The target is an alphaproteobacterial protein annotated as the cytotoxic translational repressor of a toxin-antitoxin system. Its site combines an acidic helical face, a strand with hydrophobic side chains, and a nearby stretch running into another helix.

Target: MHTVIETPAYLASAKDENVTEEERNEIVSFLASNPDAGDIMAGTGGARKLRFGGRGKGKSGGYRIITFYADEDIPVFLLDIYRKDTQANLSKAERNELRKILTALPQAWRESVSKQVKKLRSRK

Starting nanobody: DVQLQASGGGSVQAGGSLRLSCVASQNISDFIRLGWYRQVPGSQRERVALISAFLTQYAGSVEGRFTISRDNAKNSIYLQMNNLKPEDSAVYYCRALGDDYYWGQGTQVTVSS

Folding the sequences together gives this model.
């Protein structure tokens, strides 16, 4: 089981796309058990595109979810979500920007955790 | 108290082009989602184009003809509309999503045969 982080951008998109709370919970539960699900998006530094259709729903009623999972000590990050019937693409510029962010994310996360552990050890 | 100012509408012959602009009163980098919507009288607003955090999206009816873009230095988003058709005639609204939804005033686009 992995930690799954719903980023602010993902939550905004989920709300704007009318993704229900139940559907959000299903997506989180699935990715907590299947953190490397989906296909690598070339040139993005490791973002993945996951096709997610609710059980009993057809493929036309499902979603595409953009995720990032770099390593076993890093949470799965939910970056974006859109309905599968929309035309959604990453330009070369968007791929380059995402690559910069995702390349730096694992180190930034590990540093943040290390600082919080040191603060807890230094109390009292 | 975000203000969005849309411009660039007008009348054009079918097959022509127009470029819509929308200028924000604050840095557009503060917004998670930026888009263009359109409305024909008697209908609900429909999404035309959207920039989310990492993706651009288009309505199927405009794919390949319209391009949304942003310029953070100018606090602006744009909609380049090529090969315009009479069914593209509508009032076009820009929208920004941050803490809340913010709408620009409409700009009229009229495409005649």
């Amino acid at each position: 089981m992995h930690t799954v982080i719903e980023t602010p951008a993902y939550l905004a998109s989920a709300k704007d796309e009318n993704v229900t709370e139940e559907e959000r919970n299903e997506i989180v539960s699935f990715l907590a058990s299947n953190p490397d699900a989906g296909d690598i998006m070339a040139g993005t530094g490791g973002a993945r595109k996951l096709r997610f259709g609710g059980r009993g729903k057809g493929k036309s009623g499902g979603y595409r979810i953009i995720t990032f999972y770099a390593d076993e000590d890093i949470p799965v990050f939910l970056l974006d979500i859109y309905r599968k019937d929309t035309q959604a693409n990453l330009s070369k510029a968007e791929r380059n920007e995402l690559r910069k962010i995702l390349t730096a994310l694992p180190q930034a996360w590990r540093e943040s955790v290390s600082k919080q552990v040191k603060k807890l050890r230094s109390r009292k | 108290d975000v203000q969005l100012q849309a411009s660039g509408g007008g009348s054009v012959q079918a097959g022509g082009s127009l470029r819509l602009s929308c200028v924000a009163s604050q840095n557009i980098s503060d917004f998670i989602r930026l888009g263009w919507y359109r409305q024909v009288p008697g209908s609900q607003r429909e999404r035309v184009a959207l920039i989310s955090a990492f993706l651009t999206q288009y309505a199927g009816s405009v794919e390949g003809r319209f391009t949304i873009s942003r310029d953070n230095a100018k606090n602006s988003i744009y909609l380049q509309m090529n090969n315009l058709k009479p069914e593209d005639s509508a009032v076009y609204y820009c929208r920004a999503l941050g803490d809340d939804y913010y709408w620009g005033q409409g700009t009229q686009v009229t495409v005649s045969s």

Nothing here is measured: all structures and effects on binding are computed. Numbering is sequential along each chain, with no antibody scheme. Changed residues belong to the nanobody, and the partners they touch belong to the target.

## Design 1

R33F, S52L, L55V and Y101T alter the starting nanobody, our initial running best. R33 in CDR1 forms salt bridges with D16 and E17, and Y101 in CDR3 hydrogen-bonds to D16. In CDR2, S52 hydrogen-bonds to D80 and L55 rests against D80, Y82 and L90.

The model suggests much lower affinity. No reliable pose emerges, plausibly because several target carboxylates lose polar partners.

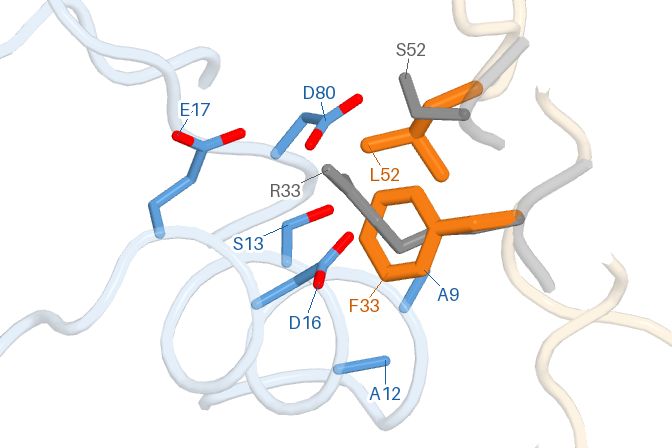
R33F and S52L overlaid on the earlier pose near target D16, E17 and D80, with old side chains gray, new ones orange and target residues blue. Dashes in these pictures mark polar contacts in a single prediction; the text goes by what most predictions agree on, which may be fewer bonds.

## Design 2

F54V, L55P and Q57L all fall in CDR2. F54 touches L79 and L98, L55 sits by Y82 and L90, and Q57 meets A88.

The predicted verdict is severe impairment, with the binding geometry unresolved. Proline restricts the backbone and could distort this loop, though its effect isn't isolated.

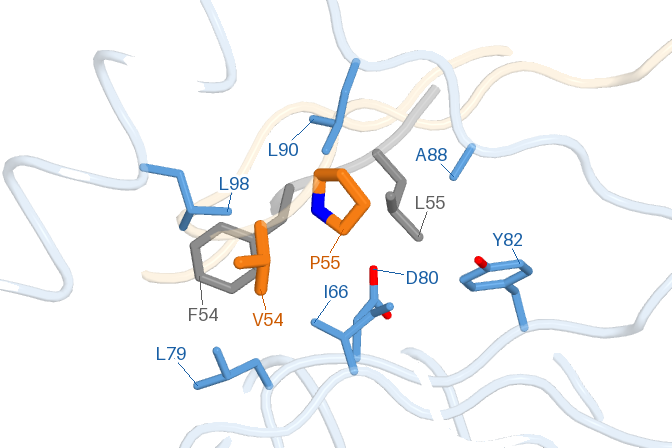
L55P and F54V near target L79, Y82 and L90.

## Design 3

F54V and Q57L return, now with L55R, replacing the same contacts around L79, Y82 and A88.

This should come out far behind the running best, again without a dependable pose. Proline therefore isn't the whole story. Arginine may suit the hydrophobic surroundings poorly, or the shared changes may contribute.

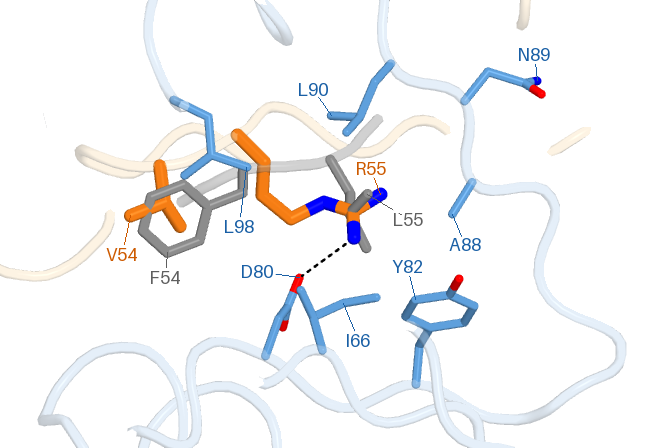
L55R and F54V near target I66, Y82 and L90.

## Design 4

Next come I32V, Y58H and R95N. I32 in CDR1 touches A12, Y58 in CDR2 pairs its backbone with Q87, and R95 in CDR3 forms a salt bridge with D16.

Against the running best, predicted binding is much weaker. The model cannot place the nanobody convincingly. Removing a positive charge beside D16 is one possible cause.

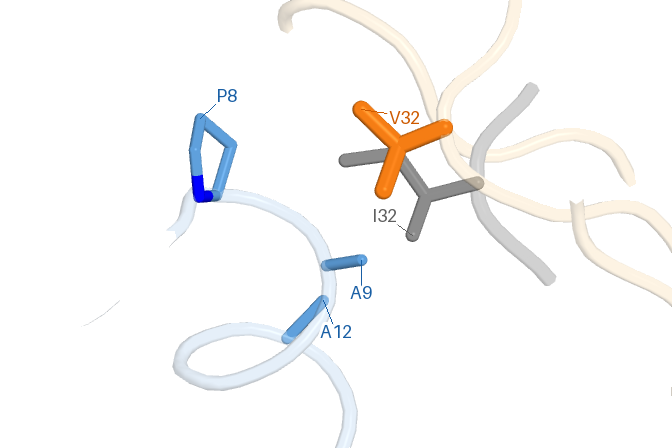
I32V beside target P8, A9 and A12.

## Design 5

R33I, F54Y and L55F replace the arginine facing D16 and E17 and the hydrophobic pair covering L79, L98 and L90.

The model suggests a steep fall in affinity and offers no trustworthy pose. Isoleucine cannot form the salt bridges, and the larger CDR2 side chains may crowd the site.

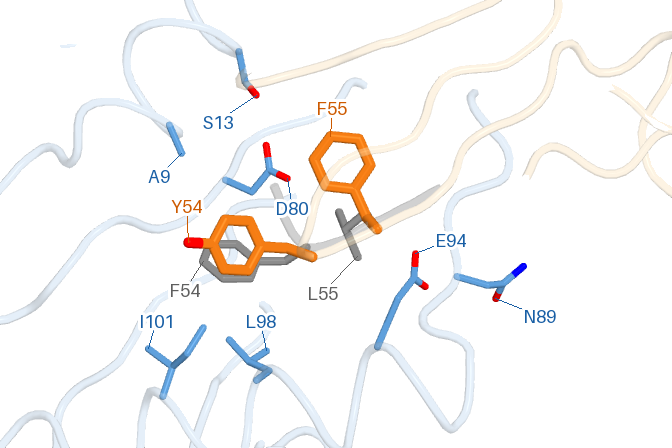
F54Y and L55F overlaid on the earlier pose near target D80, E94 and L98.

## Design 6

The changes are I32F, R33H, T56S and R95N. I32 contacts A12, both arginines pair with D16, and T56 in CDR2 has a backbone hydrogen bond with N89.

The computed verdict is major impairment, with placement uncertain. Histidine is shorter than arginine and mostly neutral, so it and asparagine probably compensate the acidic helix poorly.

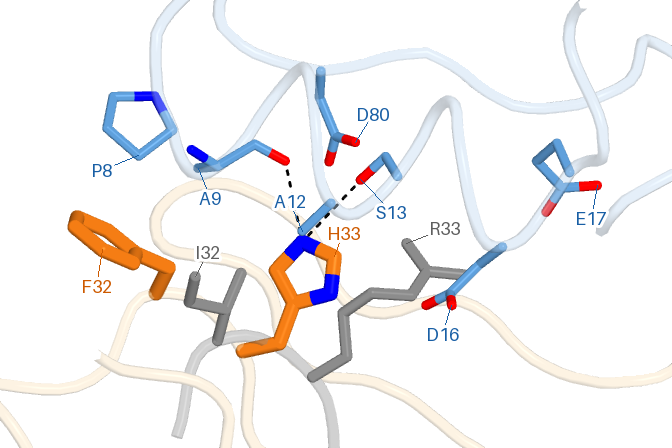
R33H and I32F near target A12, D16 and E17.

## Design 7

F54W, L55R and R95H change the contacts with L79 and L98, with Y82 and L90, and with D16, respectively.

This is expected to finish well behind the running best. Without a credible pose, I can't separate extra bulk in CDR2 from the loss of the R95 salt bridge.

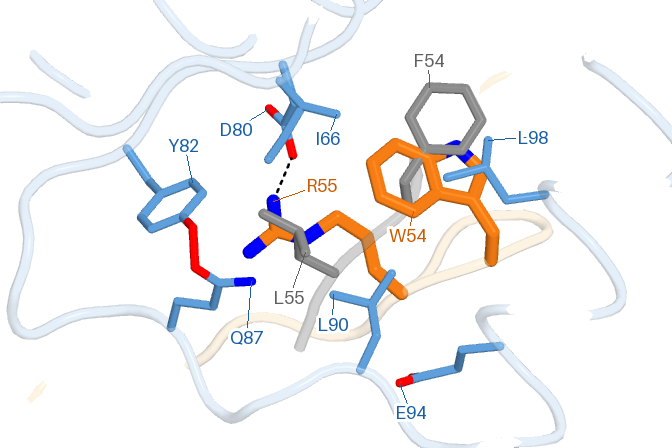
F54W and L55R near target Y82, L90 and L98.

## Design 8

I32F, F54V and T56S come together. I32 touches A12, F54 covers L79 and L98, and T56 bonds to the N89 backbone.

Against the running best, predicted binding is much stronger, and all three carry forward. F32 spreads across P8, A9 and A12. V54 meets I66, D80 and L98, with a backbone hydrogen bond to D80. S56 keeps the N89 pairing and adds a hydrogen bond to E94.

Broader helix coverage and a closer CDR2 fit probably help. Each change also appears in an earlier losing design, so a losing combination doesn't condemn all its members.

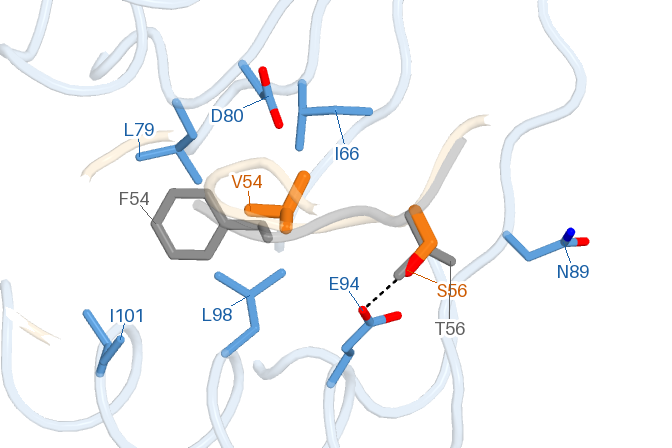
F54V and T56S near target I66, D80, N89 and E94.

## Design 9

Now come A53S, Q57L and D99T. A53 in CDR2 bonds to D80 through its backbone, Q57 now touches T86, and D99 in CDR3 has no lasting contact.

The model suggests higher affinity, making this the running best. L57 lies against Y82, T86 and A88, while S53 and T99 make no persistent contact. V54 loses L98, but R33 gains a salt bridge with D80 and a hydrogen bond to the I81 backbone. Leucine's packing and arginine's added bonds could both contribute.

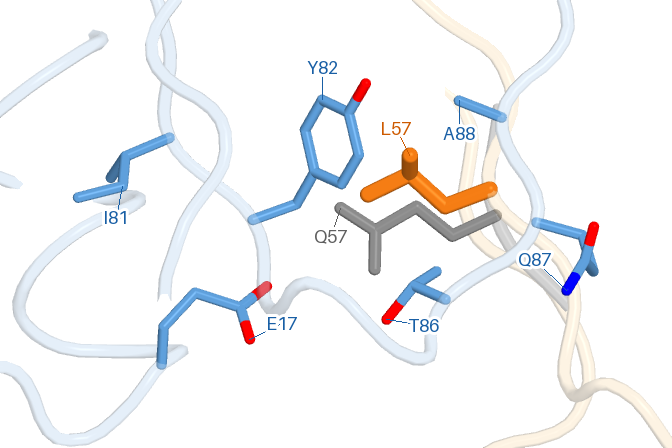
Q57L beside target Y82, T86 and A88.

## Design 10

This design has R33Q, S52G, V54A and L97I. R33 links D16, E17 and D80, S52 bonds to D80, V54 touches I66 and D80, and L97 in CDR3 rests on A12 and D16.

The predicted verdict is heavy impairment, and no clear pose results. Stripping both a charge and a hydroxyl from around D80 is a likely cost.

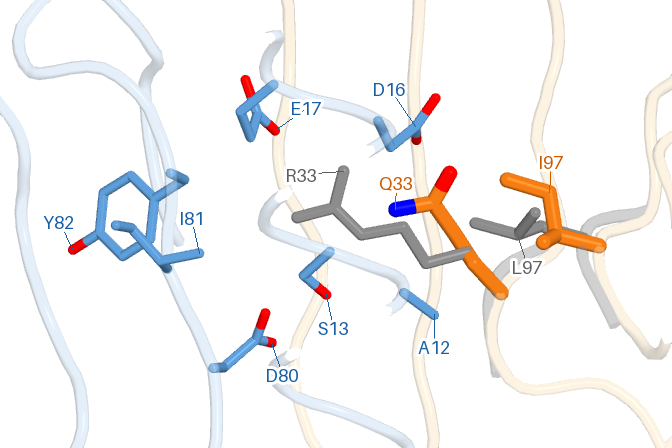
R33Q and L97I overlaid on the earlier pose near target A12, D16 and D80.

## Design 11

Here we have I28L, L34I, L55G and G98K. L55 touches I66, Y82 and L90, whereas I28 and L34 in CDR1 and G98 in CDR3 have no stable contacts.

This should come out ahead, and it becomes the running best. G55 only grazes L90 and E94, and the other new residues still lack steady partners. However, S53 now bonds to the L79 backbone, V54 reaches L79, and Y58 packs against N89. Glycine may let CDR2 settle differently, but the contacts don't establish which change helps.

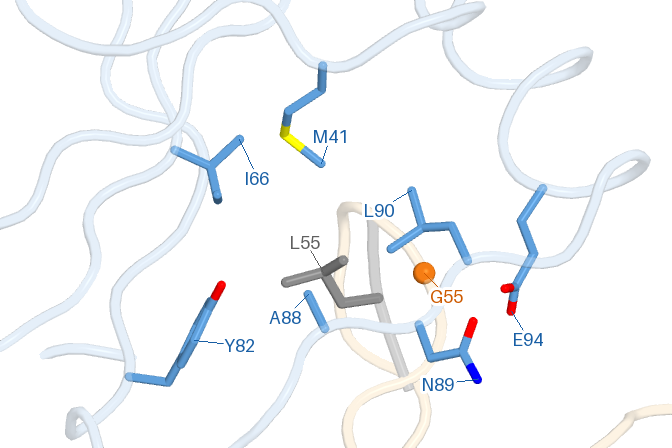
L55G near target Y82, L90 and E94.

## Design 12

F32M, R33Q and S52T alter the ring over P8, A9 and A12, the arginine linking D16, E17 and D80, and the serine bonded to D80.

Against the running best, modelled binding is far weaker. M32 loses A12, while T52 keeps the D80 bond. Q33 hydrogen-bonds to S13 and the A9 backbone but forms no salt bridges, suggesting that neutral hydrogen bonds are a poor substitute here.

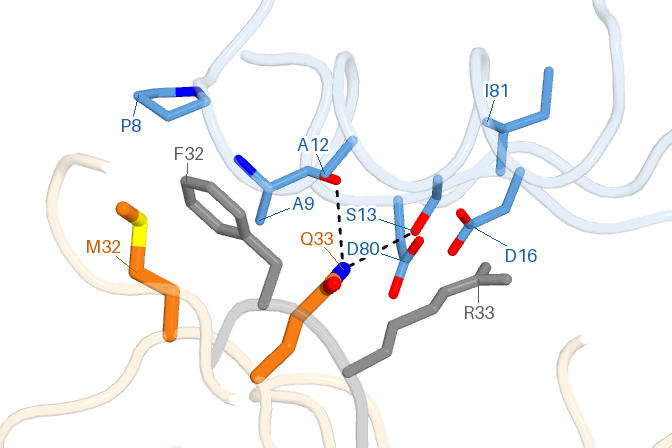
R33Q and F32M near target A9, S13 and D16.

## Design 13

R33S, L57Q and L97D replace the arginine among the carboxylates, the leucine on Y82, T86 and A88, and the leucine on A12 and D16.

The model suggests sharply lower affinity and leaves the pose undetermined. Besides the missing arginine, an aspartate near target D16 could add repulsion.

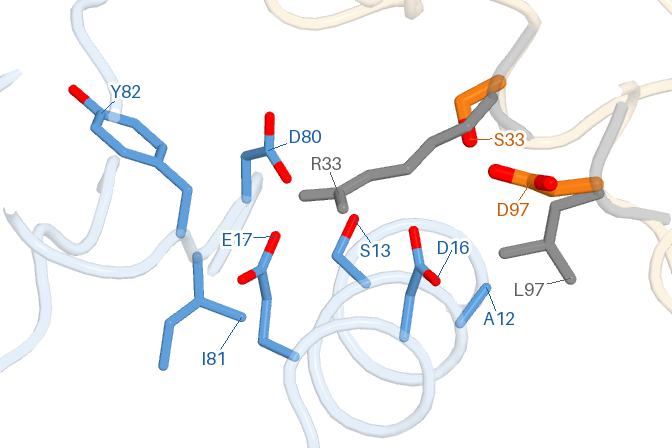
R33S and L97D overlaid on the earlier pose near target D16, E17 and D80.

## Design 14

S52F, G55H and L97Y each introduce a ring. S52 bonds to D80, G55 skims L90 and E94, and L97 contacts A12 and D16.

The computed verdict is serious impairment, with no convincing placement. Crowding is plausible, particularly where phenylalanine replaces a small polar partner of D80.

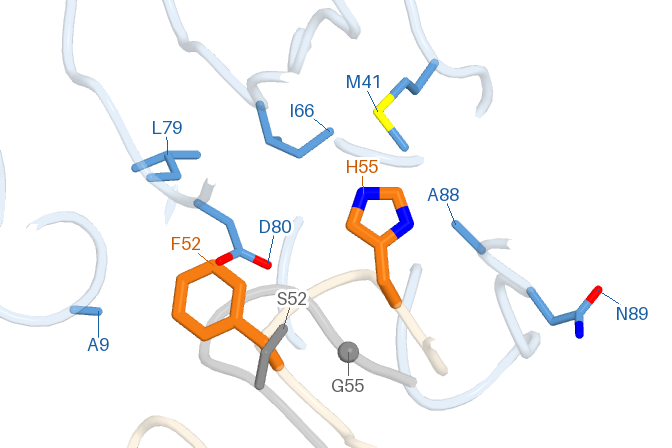
G55H and S52F near target I66, D80 and N89.

## Design 15

The changes are F32N, R33N, S52R and S53Y. F32 covers P8, A9 and A12, R33 engages D16, E17 and D80, S52 bonds to D80, and S53 to the L79 backbone.

This is predicted to land far behind the running best. R52 takes over the E17 and D80 salt bridges, N33 hydrogen-bonds to D16, and Y53 touches A9, L79 and I101. But N32 keeps only A9, and the nanobody's Y101 loses its D16 bond. Relocating the arginine apparently cannot offset the other losses.

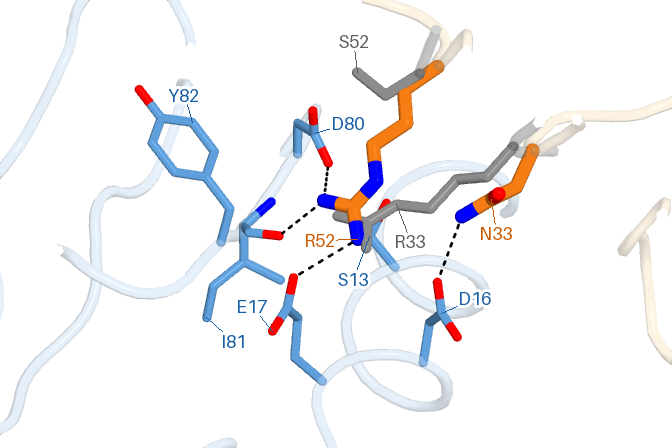
R33N and S52R near target D16, E17 and D80.

## Design 16

S52G, V54F and G55L rework CDR2, where S52 bonds to D80, V54 touches I66, L79 and D80, and G55 brushes L90 and E94.

Against the running best, predicted binding is about equivalent, so nothing carries forward. F54 covers L79 and L98, and L55 covers I66, Y82 and L90. The S52 bond to D80 and the S53 bond to L79 disappear. Added hydrophobic packing may balance lost hydrogen bonds.

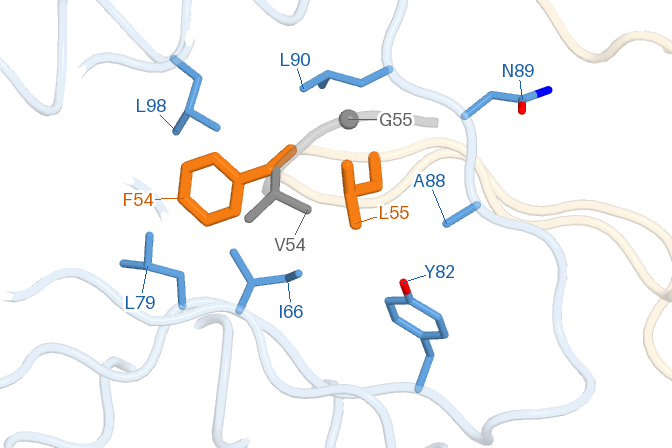
V54F and G55L near target L79, L90 and L98.

## Design 17

S53G, G55L and L57Q affect the L79 backbone bond, the light contact with L90 and E94, and the packing on Y82, T86 and A88.

The model suggests much lower affinity. L55 reaches Y82 and L90, but G53 hardly meets the target and Q57 keeps only T86. R33 also loses D80 and I81. Since design 16 tolerates L55, the changes at 53 and 57 are the likelier causes.

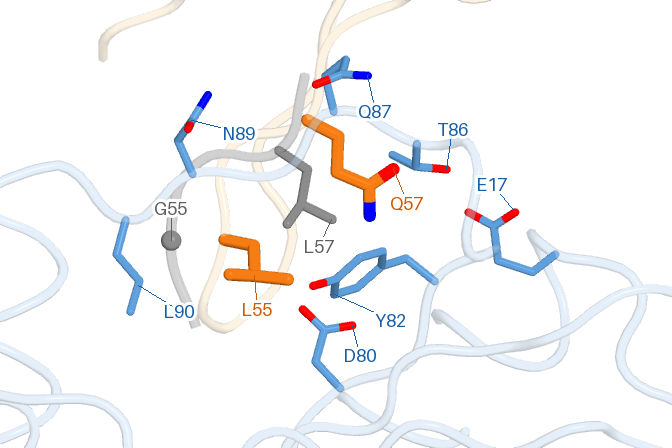
L57Q and G55L near target Y82, T86 and L90.

## What the predictions favor

The overall best is design 11, which accumulates the changes from designs 8, 9 and 11. Its modelled interface is confident, and it is predicted to bind much better than the start.

Final nanobody: DVQLQASGGGSVQAGGSLRLSCVASQNLSDFFRIGWYRQVPGSQRERVALISSVGSLYAGSVEGRFTISRDNAKNSIYLQMNNLKPEDSAVYYCRALKTDYYWGQGTQVTVSS

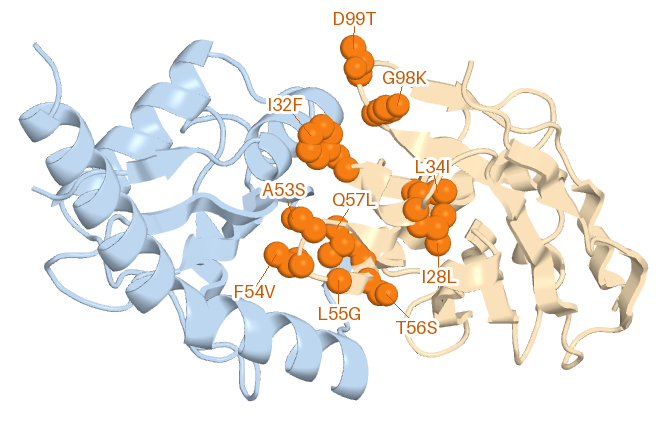
The final complex, with the target pale blue, the nanobody pale orange and side chains differing from the start as orange spheres.

The predictions favor positive charge facing target D16, E17 and D80, supplied by the nanobody's R33, framework R47 and R95, with Y101 also bonding to D16. Every design replacing R33 or R95 fares far worse, though always alongside other changes.

Hydrophobic side chains suit the flanks: F32 over target P8, A9 and A12, L97 against A12, and L57 against Y82, T86 and A88. In CDR2, the favored arrangement has S52 and S53 bonding to target D80 and L79, compact V54 and G55, and backbone pairing from S56 and Y58 to target N89 and Q87. F54 with L55 and G52 is a comparable alternative.

The predictions argue against neutralizing the arginines, placing an acid near target D16, putting bulky residues at 52, or making 32 and 57 polar.